Nanobody recognition of a gamma-butyrobetaine hydroxylase-like domain

The target is a gamma-butyrobetaine hydroxylase-like N-terminal domain-containing protein from Myxococcota.

Target sequence: MMSDEEVVPIEMRAPEGARVMEIDWSDGTSTRHPHVVLRGFCPCAHCQGHQGPIQWAGDFEGASLDITSIEEVGSYAVRIAWGDGHATGIYTWRHLRALGPLGEGSLDDARNARFGR

Its site comprises two stretches of strand and their neighbouring loops, where hydrophobic side chains lie among glutamates. The binder is a 119-residue nanobody, numbered sequentially rather than by an antibody scheme.

Starting binder: QLQLVESGGGLVQAGGSLRLSCTASGRSYGMGWFRQGPGKEREFVALILVEDGRTYYADSVKGRFTISRDNAKNTLYLQMNSLKSEDTAVYYCAAGVFDSQEYELTPYWGKGTRVTVSS

At the outset, binder L105 lies along target P9 to M12, binder Y103 along target I67 to I70, and binder F98 against target M12 and V78. All structures and binding effects here are computed, so they are plausible estimates rather than measurements. Each swap is compared with the reference, the best design so far.

1. It would seem that L49→S leaves predicted affinity far lower. Leucine rests against target loop residue S75, whereas the serine variant cannot be placed reliably on the target. The leucine's nonpolar bulk may support this contact or the binder's own loops. The starting design remains the reference.

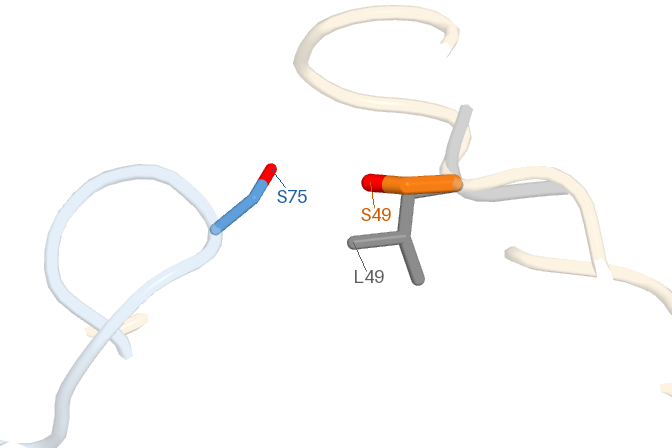
L49→S overlaid on the earlier pose, with the old side chain gray, the new one orange and target S75 blue. Dashes in these pictures mark polar contacts in a single prediction; the text goes by what most predictions agree on, which may be fewer bonds.

2. For S100→G, the prediction is a large regression from the reference. Serine only grazes target S69 and I70, yet with glycine no dependable binding arrangement emerges. So light a contact hardly explains the loss; glycine may make the binder loop too flexible. Serine stays.

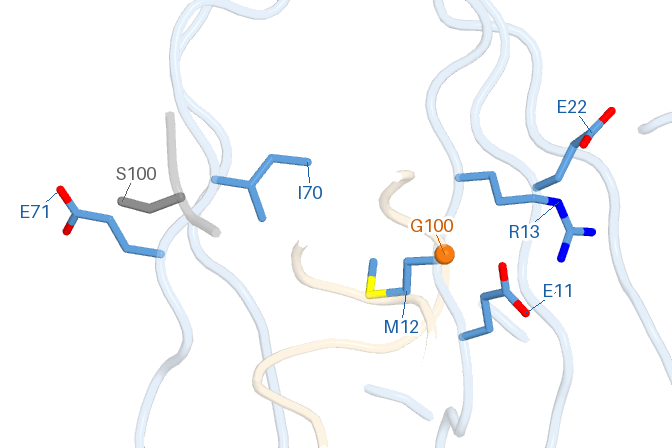
S100→G overlaid on the earlier pose, near target E11 to R13, I70 and E71.

3. Here Y103→R is examined, and modelled binding is enhanced. Both side chains lie along target I67 to I70, but the tyrosine's contact with target A14 disappears, as do hydrogen bonds from binder D52 and D59 to the target. These changes do not explain the gain, although a positive charge may suit an acidic surface that includes nearby target E16. R103 is carried forward.

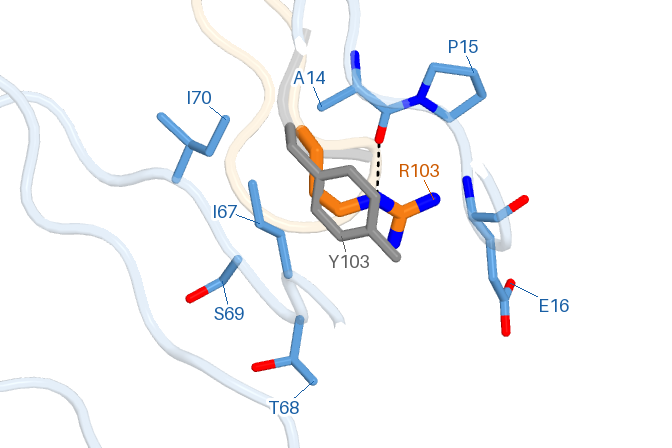
Y103→R beside target A14 to E16 and I67 to I70.

4. Compared with the reference, G96→L produces tighter predicted binding. Glycine has no lasting contact with the target, while leucine reaches I10 on a target strand. Covering more of that hydrophobic side chain is the likely benefit. L96 joins the reference.

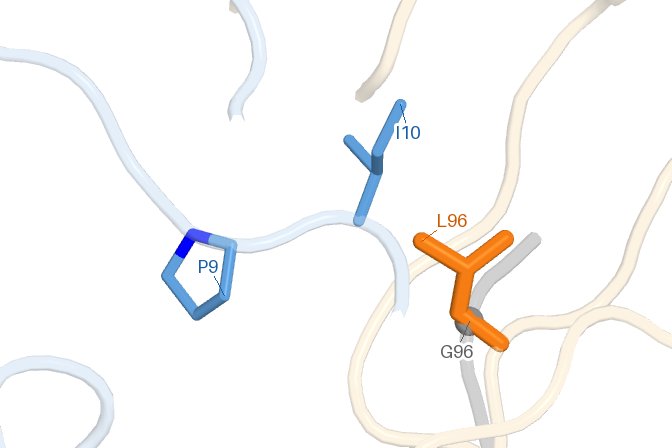
G96→L beside target P9 and I10.

5. F98→N appears to leave computed affinity far lower. The ring spans target M12, I70, E72 and V78; asparagine keeps contact with E72 and hydrogen-bonds to the I70 backbone. Elsewhere, binder R103 gains a backbone bond with target A14, while binder S100 loses its bond to target I70. The new polar contacts apparently cannot replace an aromatic cover over a largely hydrophobic patch. F98 stays.

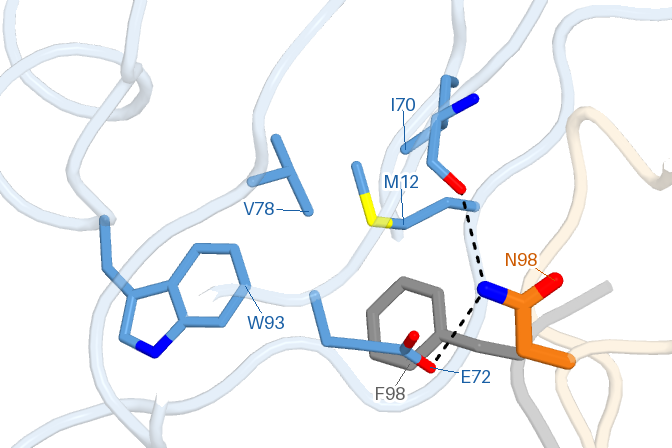
F98→N among target M12, I70, E72, V78 and W93.

6. E104→S registers as a predicted improvement on the reference. Glutamate brushes target M12 and A14, and serine brushes only M12, so no new contact accounts for the result. Removing a negative charge near an acidic target may ease repulsion or the cost of shedding water. S104 is kept.

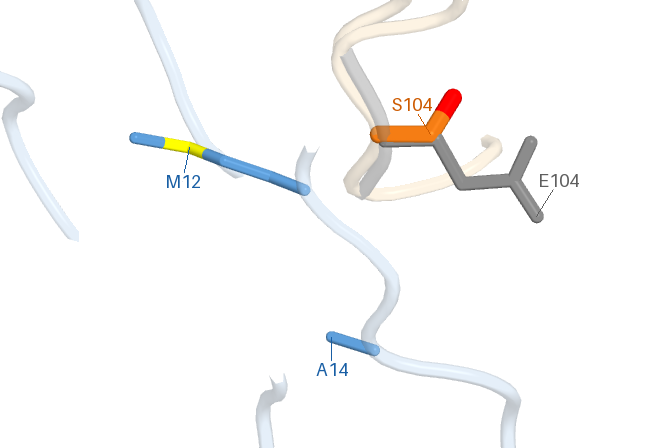
E104→S beside target M12 and A14.

7. With Y29→W, binding is expected to be enhanced. Tyrosine hydrogen-bonds to the backbone of target P9 and touches target E72. Tryptophan bonds instead to the backbone of target G74 and meets target V8, P9, E72, S75 and W93. Binder L47 also gains contact with target V8, and binder L49 and D52 with target S75. The larger ring probably fills this space better and helps seat its neighbours. W29 enters the reference.

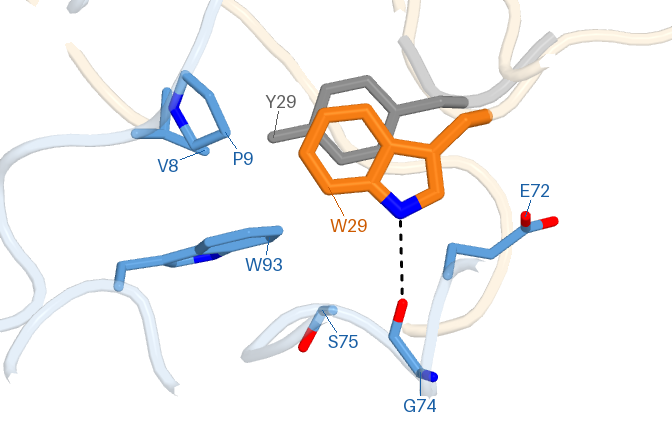
Y29→W among target V8, P9, E72, G74, S75 and W93.

8. Y56→K gives predicted binding about equivalent to the reference. Lysine keeps the tyrosine's contacts with target E6 and V8 and adds a hydrogen bond to the backbone of target E5, but binder W29 and L47 lose touch with V8. Gains and losses may cancel, and Y56 remains.

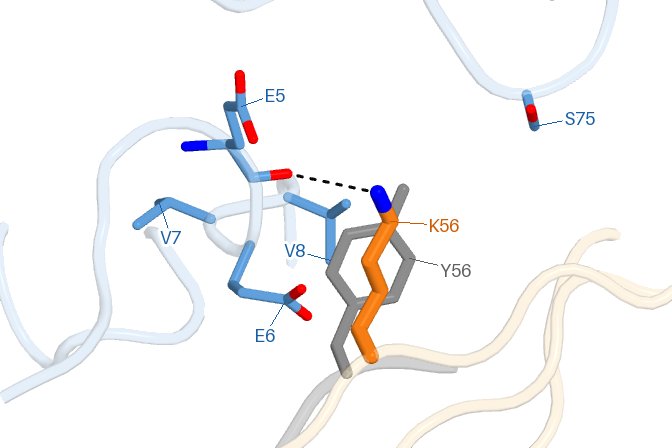
Y56→K beside target E5 to V8 and S75.

9. It would seem that R54→F leaves modelled affinity about where it was. Arginine's hydrogen bond to the backbone of target E5 gives way to a ring contact with target S75. Neither interaction appears decisive, and the reference stands.

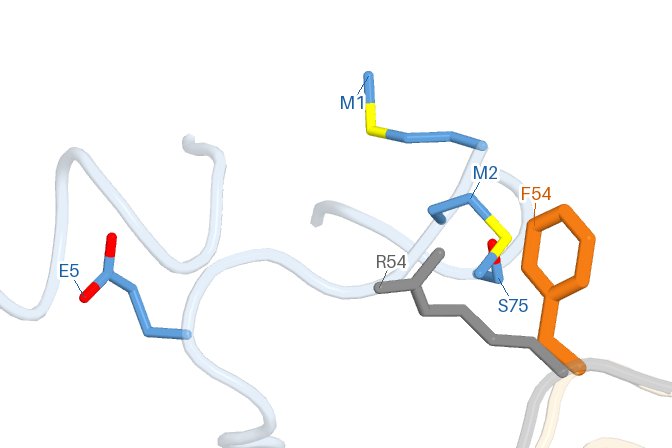
R54→F near target M1, M2, E5 and S75.

10. For L105→F, the computed result is a regression. Both residues lie along target P9 to M12 and pair backbone to backbone with M12. Elsewhere, binder T106 gains contact with target E11, but binder W29 loses target V8 and P9, and binder L47 loses V8 too. The bulkier ring may disturb the neighbouring fit. Leucine is retained.

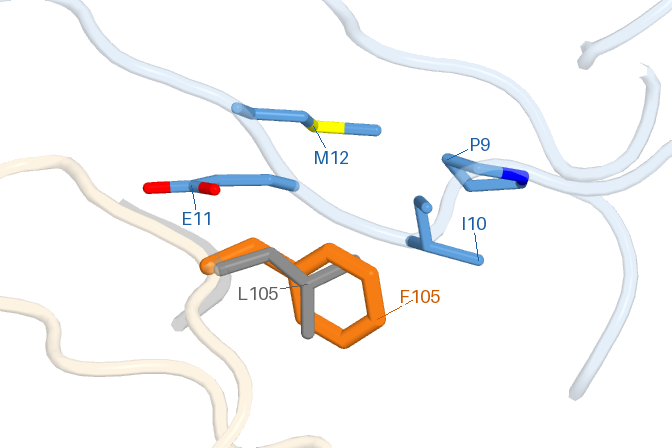
L105→F along target P9, I10, E11 and M12.

11. Here S100→T is examined, and predicted binding is essentially unaffected. The backbone hydrogen bond that serine now makes with target I70 persists, and threonine adds contact with target S69. The extra methyl group seems to contribute little, so serine stays.

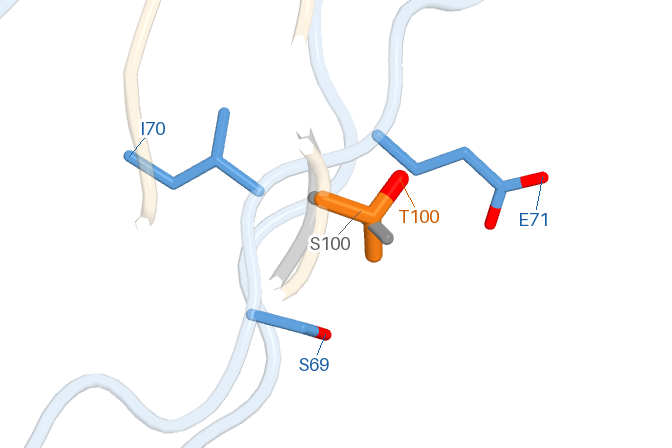
S100→T beside target S69, I70 and E71.

12. Set against the reference, S100→I produces roughly equivalent modelled binding. Isoleucine keeps the backbone bond with target I70 and reaches target S69 and E71. Since serine, threonine and isoleucine all serve and glycine does not, backbone conformation probably matters more here than a hydroxyl or added surface. The swap is not kept.

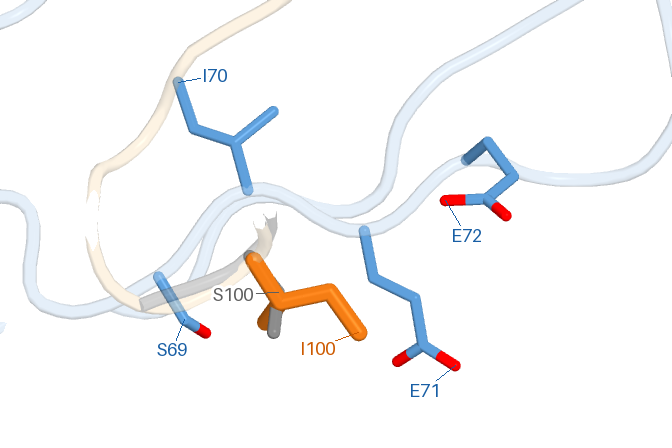
S100→I along target S69 to E72.

13. R54→T appears to leave predicted affinity much as it was. The hydrogen bond to the backbone of target E5 is lost, and threonine only skims target S75. Together with the phenylalanine variant, this suggests that the position bears little of the interaction. R54 remains.

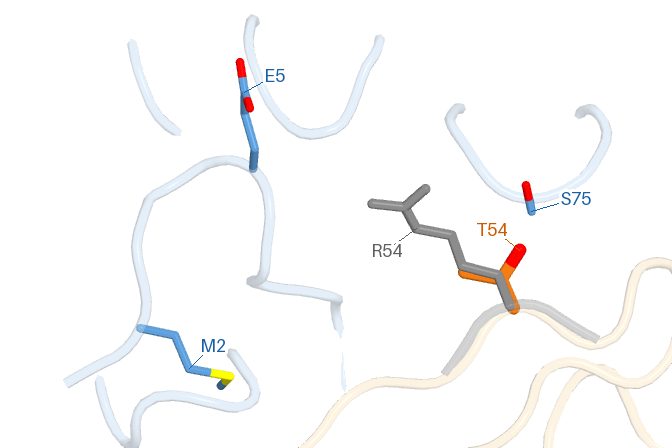
R54→T near target M2, E5 and S75.

14. E51→S registers no clear change from the reference in computed binding. Either residue makes only glancing contact with target G74 and S75, and binder W29 loses its contact with S75. Removing this negative charge brings no evident benefit, perhaps because it sits at the rim. E51 stays.

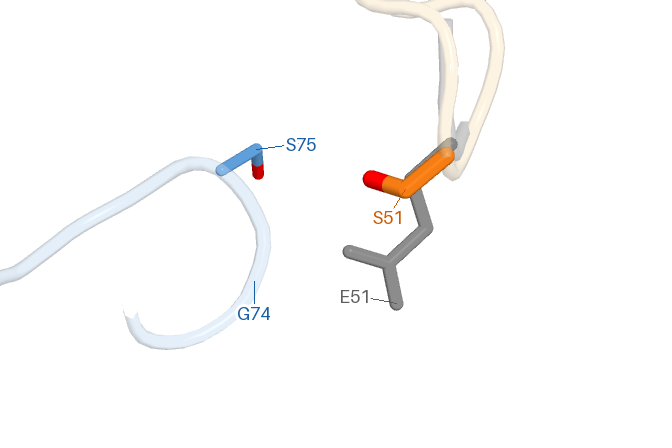
E51→S beside target G74 and S75.

15. With E51→K, binding is expected to be largely unaffected. Glutamate's faint contact with target G74 and S75 gives way to a lysine with no steady partner. Binder D59 and S100 gain contacts with target M2 and I70, respectively, while binder W29 loses target S75. Indifference even to charge reversal suggests a side chain mostly in solvent. The reference holds.

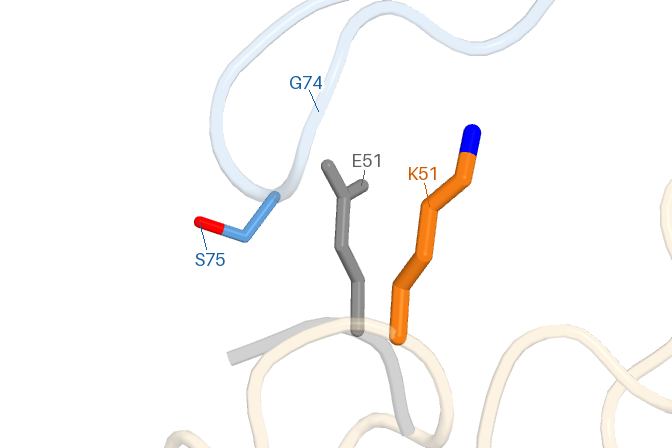
E51→K near target G74 and S75.

16. D52→N yields predicted binding comparable to the reference. Acid and amide both hydrogen-bond to target S75, so the charge seems unnecessary. Binder S100 gains a bond to the backbone of target I70, and binder W29 parts from target S75. D52 is retained.

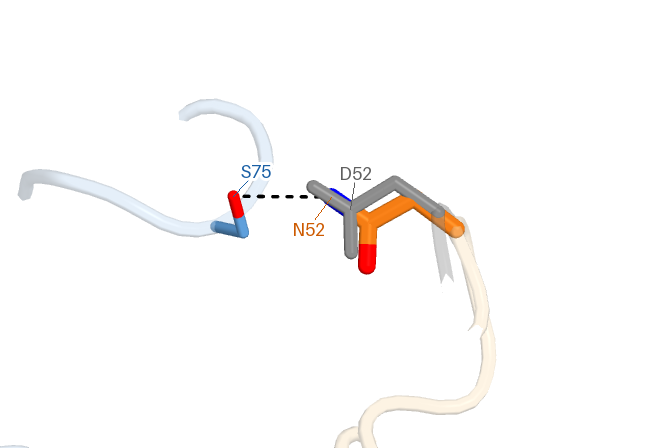
D52→N beside target S75.

17. It would seem that R103→Y leaves modelled affinity lower. In the current reference, arginine hydrogen-bonds to the backbone of target A14 and lies against target A14, E16 and I67 to I70. Tyrosine keeps only the I67 to I70 stretch. This agrees with round 3 and suggests that arginine's reach and charge suit the target loop bearing A14 and E16. R103 stays.

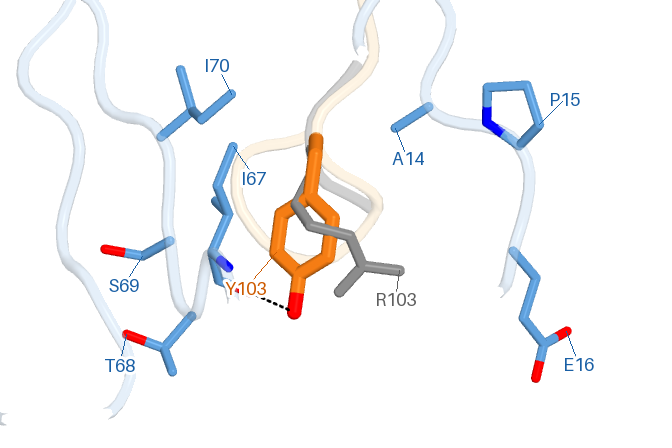
R103→Y beside target A14 to E16 and I67 to I70.

18. For Y56→V, the prediction is no real change from the reference. Valine keeps the contact with target V8 but not that with target E6. Binder W29 and L47 lose V8, while binder F44 gains target I10. As with lysine, the aromatic ring appears dispensable, but the swap is not adopted.

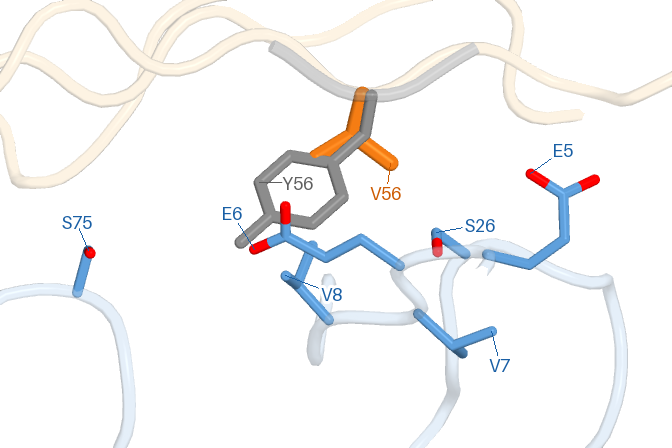
Y56→V near target E5 to V8, S26 and S75.

The best design overall is the reference set in round 7, carrying Y29→W, G96→L, Y103→R and E104→S. It is predicted to bind far better than the start, and its interface is modelled with confidence.

Final binder: QLQLVESGGGLVQAGGSLRLSCTASGRSWGMGWFRQGPGKEREFVALILVEDGRTYYADSVKGRFTISRDNAKNTLYLQMNSLKSEDTAVYYCAALVFDSQERSLTPYWGKGTRVTVSS

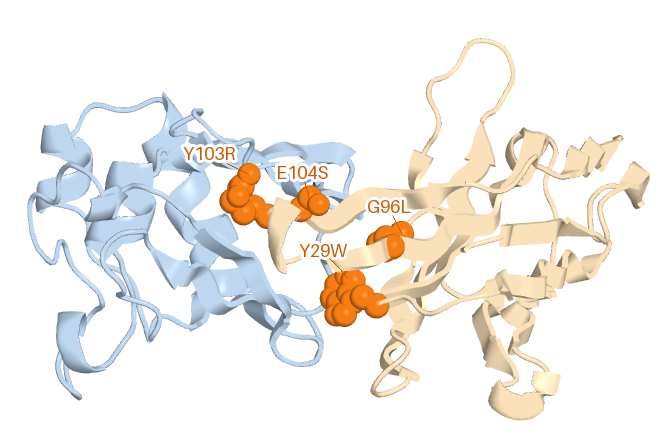
The final complex, with the target pale blue, the binder pale orange and side chains that differ from the start as orange spheres.

Against this target, the predictions favor well-fitted hydrophobic side chains: binder W29 between target P9 and E72, L96 on target I10, F98 over target M12 and V78, L105 along target P9 to M12, and L49 by target S75. Around them they favor arginine at binder position 103, serine over glutamate at 104, and backbone pairing of binder positions 100, 103 and 105 with target I70, A14 and M12, respectively. Binder positions 51, 52, 54 and 56 accept the alternatives tried without clear gain. The choices the predictions disfavor in the binder are small polar residues at 49 or 98, glycine at 100, tyrosine at 103 and the bulkier phenylalanine at 105.